Design review of a minibinder against FlgB

The target is the flagellar basal body rod protein FlgB from Deltaproteobacteria.

Target sequence: MKTDFTVSVLAKAMNLRLQKHSAIASNLANADTPGFRPRSVSFEESLQQAVERRDTRQLGGLQARIEITDDGVPRLDGNSVSVDKQMAEMTENSTVYSATAEFLRRKLGMIKRVIE

Starting binder: MIRESYRRALSSLDNYYAFLADLFFEDVLSFEELMKLSEDDADYIISFYKFMIRVFKSLVKSPFISEERKEKARKDIEKLEKIVEEYERKRRQ

The predicted pose of the binder on its target:
């Protein structure tokens, strides 16, 4: 059983989700900052690819892509943050993080019971 | 914007399903393997399988998951439900 790869993948996924959460929180904190443009964090396709290939090297080197993108038409002060969009993304990201964490917890519990 | 938002939702859910399915089914225990474990240990693993059944059922209902992945998810649910049902029936006799 290749349990160290599985744990590494889940730990990486949770770390990437924390990075995304931090970016979303920063966007929300700057919702009233003139000229501010939100940061977008993406990693899901690259993570899936590393898992499909069972590529430990690709997984270890995987980094989130951080891009500056507008949520919509900038306001008069040049700020393009949409609070509604950022809140929705925060909720989605937190939900997936919690599901992944619960999966990791249960997977570790199973490994201890079967292997030990 | 609307097209971008829809594309992002589809990509995220499909990737998450593939991610979970690959990791989960790598070491699924059969009914016979579960019966070799203590009741406490097997019950823990069955609880994990029930959790995964709920996850897969949620994905099947999503309008953002491809029909190909929904079909695979339905087969995965059926496989897990068979294991859980067989285990619980035997333990309650």
């Amino acid at each position: 059983m290749k349990t160290d790869f599985t744990v590494s993948v889940l730990a990486k996924a949770m770390n990437l989700r924390l990075q995304k959460h931090s970016a979303i929180a920063s966007n929300l904190a700057n919702a009233d900052t003139p000229g501010f443009r939100p940061r977008s964090v993406s990693f899901e396709e690259s993570l899936q690819q590393a898992v499909e290939r069972r590529d430990t090297r690709q997984l270890g080197g995987l980094q989130a892509r951080i891009e500056i993108t507008d949520d919509g038409v900038p306001r008069l002060d040049g700020n393009s943050v949409s609070v509604d969009k950022q809140m929705a993304e925060m909720t989605e990201n937190s939900t997936v993080y919690s599901a992944t964490a619960e999966f990791l917890r249960r997977k570790l519990g199973m490994i201890k019971r079967v292997i030990e | 914007m609307i097209r971008e938002s829809y594309r992002r939702a589809l990509s995220s859910l499909d990737n998450y399903y593939a991610f979970l399915a690959d990791l989960f089914f790598e070491d699924v225990l059969s009914f016979e393997e579960l019966m070799k474990l203590s009741e406490d240990d097997a019950d823990y693993i069955i609880s994990f399988y029930k959790f995964m059944i709920r996850v897969f059922k949620s994905l099947v209902k999503s309008p953002f998951i491809s029909e190909e992945r929904k079909e695979k998810a339905r087969k995965d649910i059926e496989k897990l439900e068979k294991i859980v049902e067989e285990y619980e029936r035997k333990r309650r006799q």

All structures and outcomes here are computer predictions, and none has been measured.

Trial 1. L37F ranks worse than the starting design. The binder's L37 lies in a loop and rests against the target's V114. With phenylalanine there, the complex cannot be placed reliably, so there are no new contacts to read. A rigid ring may be too bulky for this spot. The starting design remains the incumbent.

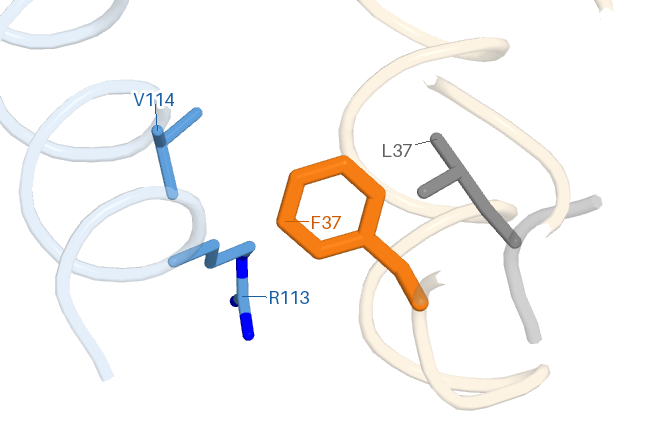
L37F near the target's R113 and V114, with the old side chain in gray, the new one in orange and target residues in blue. Here and below, any dashes link polar atoms that lie close in one sampled model; some don't hold up in repeat predictions, and the text doesn't count them.

Trial 2. With M1Y/E26D, computed binding goes down. The binder's M1, at the N-terminus, has no consistent contact with the target, while its E26 in helix 1 forms a salt bridge to the target's R54. Aspartate keeps the charge on a shorter side chain. The variant's binding mode is uncertain and the two swaps cannot be separated here. Neither is kept.

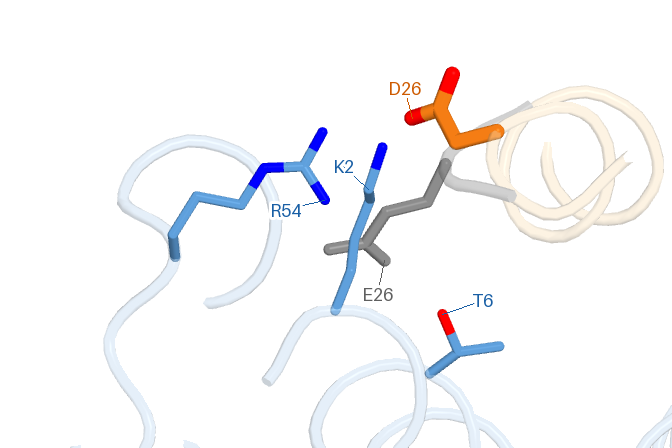
E26D with the target's K2, T6 and R54.

Trial 3. S5Y/F48V/M52L ranks better and becomes the incumbent. In binder helix 1, S5 has no stable partner, whereas Y5 lies against the target's D84, K85 and A88. In helix 3, F48 spans the target's F103, R106, K107 and M110, but the smaller V48 meets only M110. L52 just grazes F103, which M52 contacts properly.

Elsewhere, the binder's Y17 gains the target's F103, F24 gains T6 and Y44 gains M110, while D41 loses its salt bridge to R113. The tyrosine's added surface and a resettling of the helices could both help, but no single swap can take the credit.

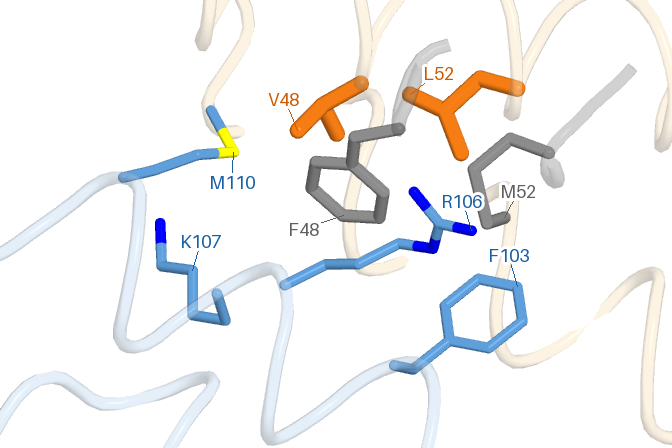
F48V/M52L with the target's F103, R106, K107 and M110.

Trial 4. E26D alone leaves computed binding about level. In the incumbent, E26 in helix 1 only brushes the target's R54, and D26 makes a salt bridge to it. That bridge brings no evident gain, perhaps because water competes for both charges. The result makes M1Y the likelier cause of the drop in trial 2, although the background has since changed. E26 stays.

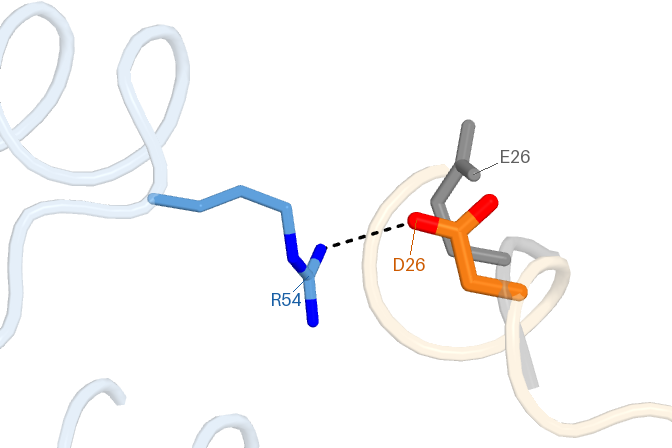
E26D with the target's R54.

Trial 5. F19G/F24Y sends computed binding sharply down. Both positions are in binder helix 1. F19 contacts the target's V51, and F24 sits among the target's T6, F103, R106, K107 and M110. The variant has no dependable placement. Glycine removes a hydrophobic side chain and tends to weaken a helix, while tyrosine adds a hydroxyl that may be hard to bury. Either could be responsible, and both are dropped.

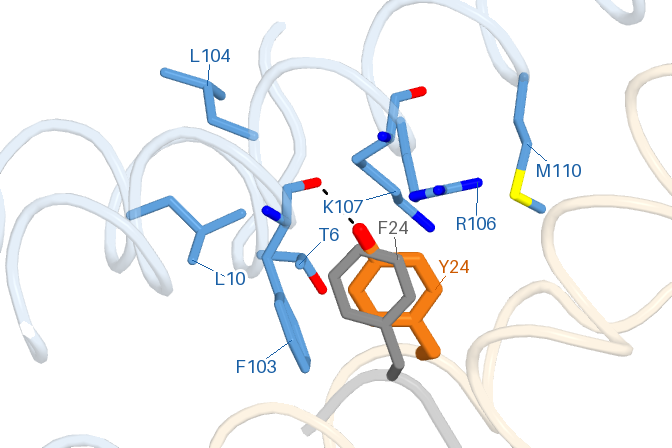
F24Y with target residues including T6, L10, F103, K107 and M110.

Trial 6. L23S ranks far worse than the incumbent. L23, in binder helix 1, nestles against the target's T6, V9 and L10, while serine only skims T6 and V51. The binder's Y16 picks up the target's T100 and F19 picks up V9, but Y17 loses F103. A small polar side chain probably leaves this largely hydrophobic patch underfilled. Leucine is retained.

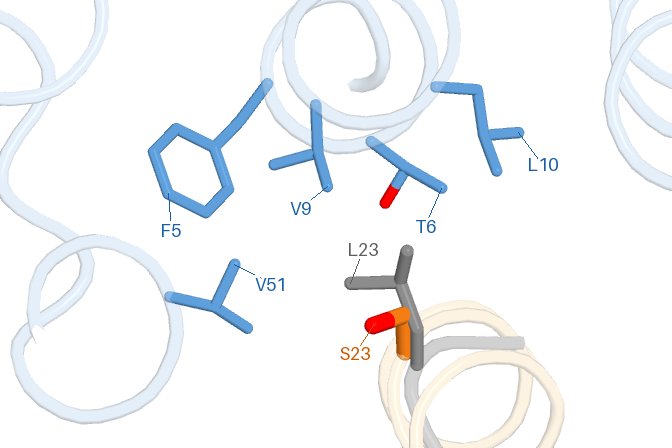
L23S with the target's F5, T6, V9, L10 and V51.

Trial 7. D27E/D41H raises computed binding, and both swaps pass into the incumbent. E27 in helix 1 repeats the contacts of D27: a hydrogen bond to the target's T6, a salt bridge to K107 and an approach to the like-charged D4. In helix 3, D41 leans only on the target's R113. H41 keeps that contact, reaches V114 and hydrogen bonds to the backbone of M110. Histidine offers both a flat face and polar nitrogens, which makes it the more visible explanation, though it is not tested alone.

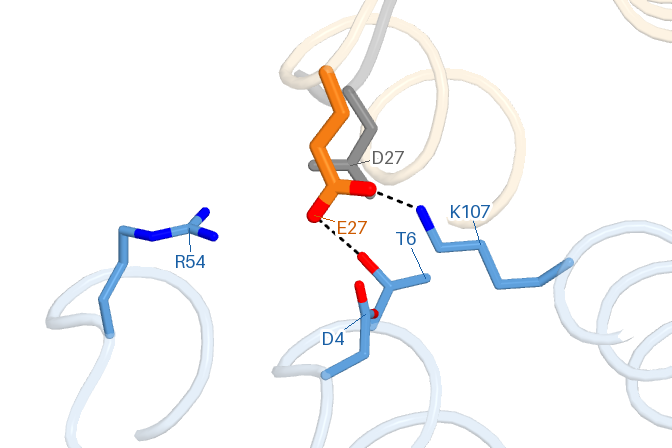
D27E with the target's D4, T6, R54 and K107.

Trial 8. For L23I/F51I/L52I, computed binding goes down steeply. In the incumbent, L23 in helix 1 covers the target's T6, V9 and L10. In helix 3, F51 lies against the target's F103 and R106, and L52 makes marginal contact with F103. No trustworthy arrangement emerges for the variant. Isoleucine branches next to the backbone, so it fills space differently and suits a helix less well than leucine, and position 51 also loses its ring. The cause cannot be narrowed to one swap, and all are discarded.

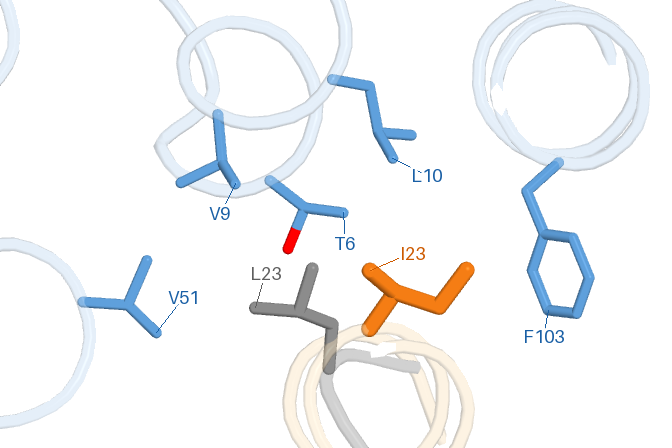
L23I, with the variant laid onto the earlier design's pose, near the target's T6, V9, L10, V51 and F103.

Trial 9. L20I ranks far worse. L20, in binder helix 1, fits against the target's A99 and F103. I20 keeps F103 but exchanges A99 for L10. The binder's L23 also gains the target's V51, and H41 loses V114. These modest contact changes do not fully explain so large a drop. Since the two side chains have the same size and similar hydrophobicity, shape is the likely issue. The incumbent keeps L20.

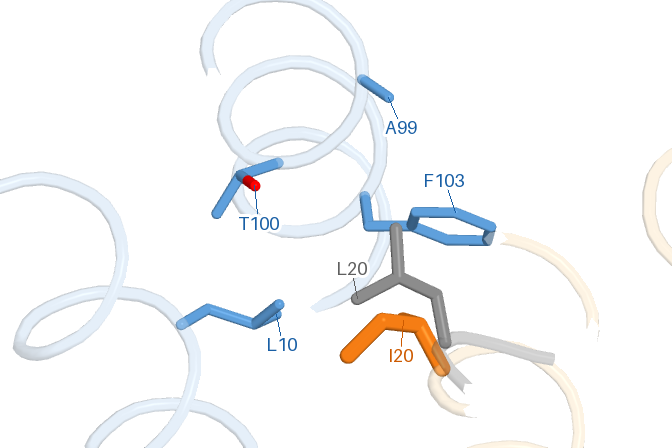
L20I with the target's L10, A99, T100 and F103.

Trial 10. H41F brings a large fall in computed binding. H41, in helix 3, sits against the target's R113 and V114 and hydrogen bonds to the M110 backbone. The phenylalanine variant cannot be positioned with confidence. Its ring is larger and cannot make that hydrogen bond, suggesting that this site needs a smaller or more polar group. Histidine stays.

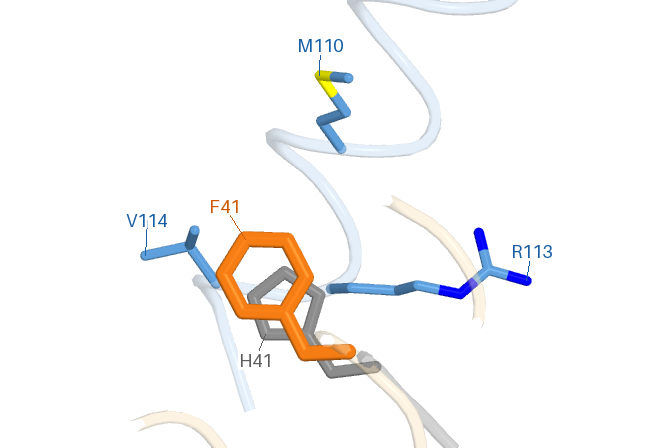
H41F with the target's M110, R113 and V114.

Trial 11. S58K ranks better and is carried forward. Neither serine nor lysine at this position in binder helix 3 makes a lasting contact with the target, so the interface does not explain the gain. Lysine favors helices more than serine does and may steady the binder's own fold.

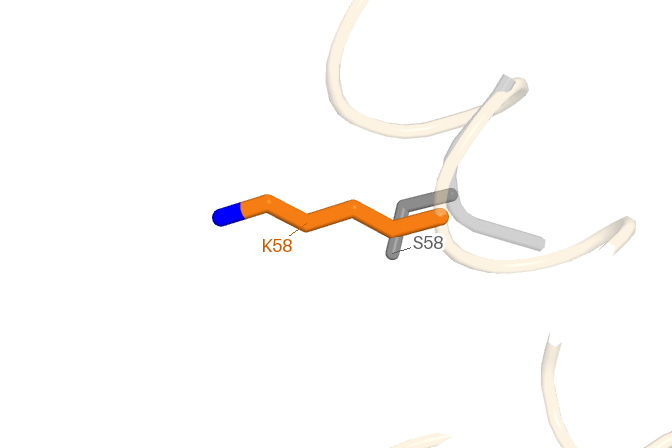
S58K, with no target residue close enough to be drawn.

Trial 12. With A9V/F51Y, computed binding goes up, giving a new incumbent. The binder's position 9, in helix 1, touches the target's E92 before and after the swap, with valine offering more surface. In helix 3, Y51 keeps the contacts F51 has with the target's E102, F103 and R106, and its hydroxyl adds a hydrogen bond to E102. Tyrosine plausibly suits this mix of aromatic and charged neighbors, but the gain belongs to the pair of swaps.

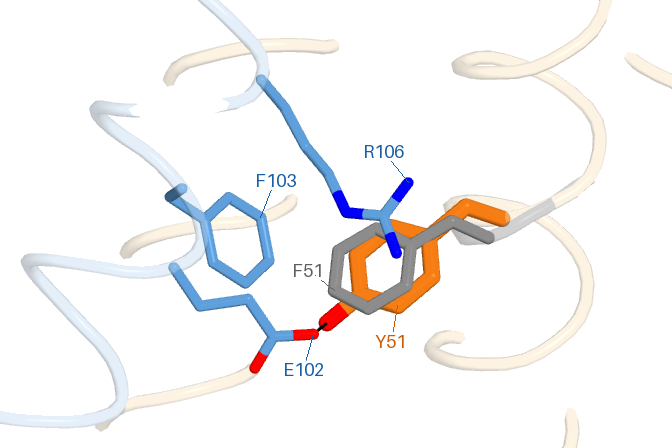
F51Y with the target's E102, F103 and R106.

Trial 13. L13I ranks better and joins the incumbent. Both side chains rest on the target's T95 from binder helix 1. Elsewhere, the binder's E27 loses a salt bridge it had acquired with the target's R54, and Y51 loses all contact with E102, including the hydrogen bond. The contacts therefore do not account for the improvement. Isoleucine may simply fit more snugly here, and those polar links appear dispensable.

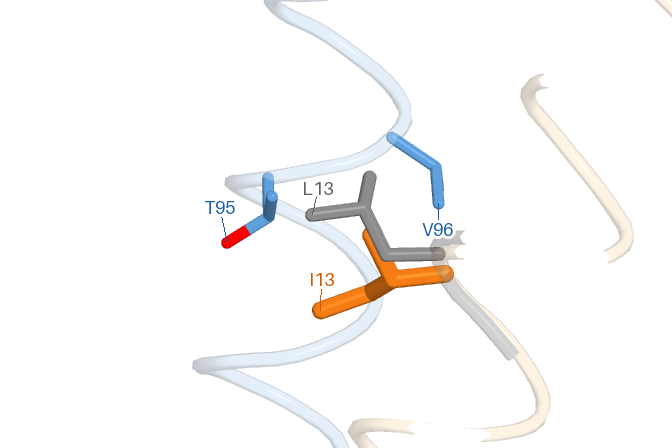
L13I with the target's T95 and V96.

Trial 14. F24Y/E26M ranks far worse. In helix 1 of the incumbent, F24 is surrounded by the target's T6, L10, F103 and K107, while E26 hardly reaches the target's R54. The variant's placement is too uncertain to interpret. F24Y has now appeared in two steep declines, which casts suspicion on a hydroxyl in this pocket, although another swap accompanies it each time. The incumbent is unchanged.

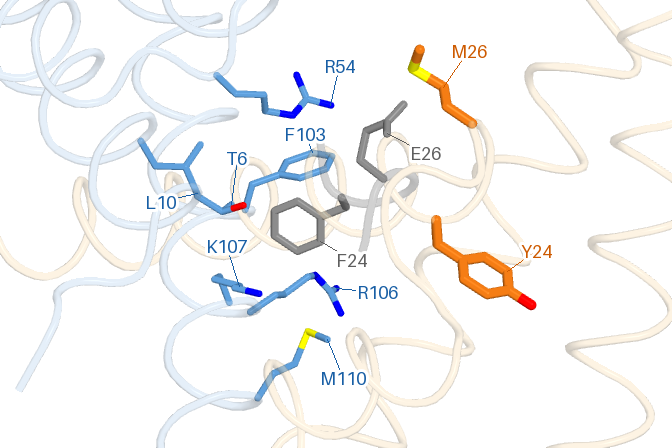
F24Y/E26M, with the variant laid onto the earlier design's pose, near target residues including T6, L10, R54, F103 and K107.

Trial 15. L20M/E27H lowers computed binding. In helix 1, M20 trades the target's A99 for L10 while keeping F103, just as I20 does. H27 has no steady partner, giving up the hydrogen bond to the target's T6 and the salt bridge to K107, along with the close approach to D4.

The binder's F24 and V48 gain the target's R106, and Y49 gains M110. Against that, L23 loses L10, F24 loses T6 and H41 loses its backbone hydrogen bond. Poorer fit at position 20 and the missing acid at 27 may both contribute. Neither swap is adopted.

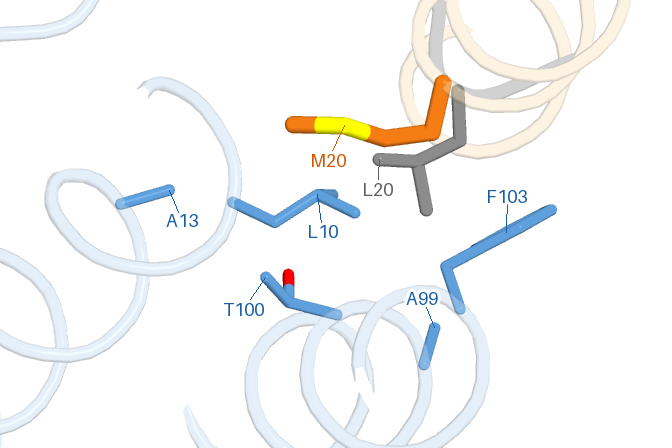
L20M with the target's L10, A13, A99, T100 and F103.

Trial 16. After F19N/F24A, computed binding is far down. Both swaps remove rings from binder helix 1, and the binder shifts on the target. N19 loses the target's V51 and finds no regular replacement. A24 meets the target's L104 instead of T6, L10, F103 and K107. The binder's L23 also leaves the target's V9 and L10, and H41 leaves R113. One or both rings probably help hold the helix in place, and both are retained.

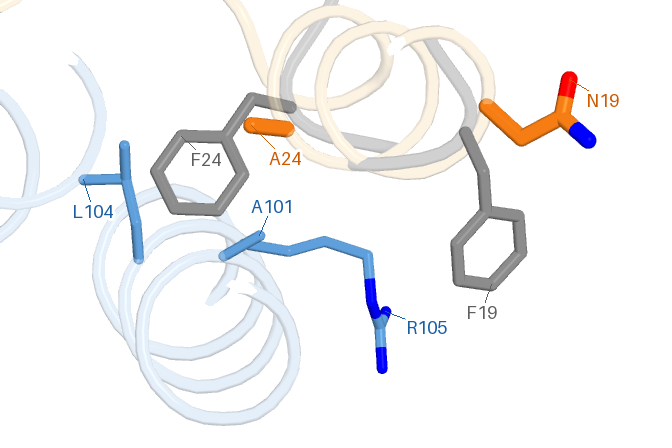
F19N/F24A, with the old binder laid onto the new pose, near the target's A101, L104 and R105.

The best design is the incumbent from trial 13, carrying S5Y/A9V/L13I/D27E/D41H/F48V/F51Y/M52L/S58K. It ranks far better than the start, and its interface is predicted with confidence.

Final binder: MIREYYRRVLSSIDNYYAFLADLFFEEVLSFEELMKLSEDHADYIISVYKYLIRVFKKLVKSPFISEERKEKARKDIEKLEKIVEEYERKRRQ

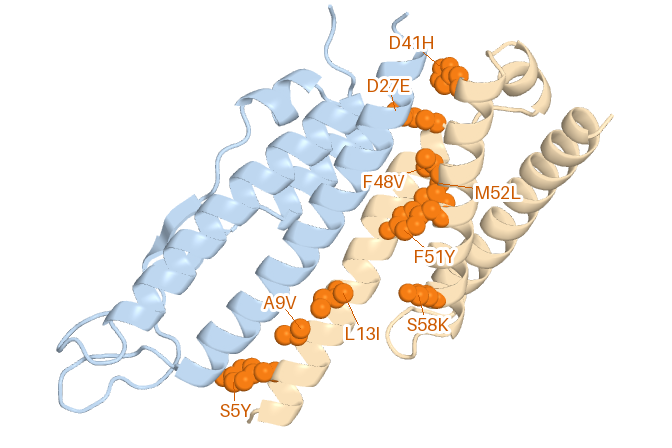
The whole final complex, with the target in pale blue, the binder in pale orange and the side chains that differ from the start as orange spheres.

The predictions favor a hydrophobic core on binder helix 1, set against the target's T6, V9, L10, V51, A99 and F103. Keep leucine at binder positions 20 and 23, where single swaps are costly. Keep phenylalanine at 19 and 24 too, though that evidence comes from paired swaps. Along the same helix, the best design places Y5 on the target's D84, K85 and A88, V9 on A88 and E92, and I13 on T95. Its Y16 covers the target's V96 and hydrogen bonds to T100, and Y17 adds to the contact with A99 and F103.

On binder helix 3, the favored arrangement gathers Y44, I45 and V48 around the target's M110, with an aromatic residue at 51 against F103 and R106. The polar choices with most support are H41, which bonds to the target's M110 backbone, and an acid at binder position 27 facing the target's T6 and K107. Lysine at binder position 58 helps computed binding without a steady contact.

The predictions argue against shrinking the core side chains, adding polar groups to them, or putting phenylalanine at binder positions 37 or 41. They show little reward for salt bridges to the target's R54. Leucine and isoleucine should not be treated as interchangeable, since the same swap ranks better at binder position 13 and far worse at 20.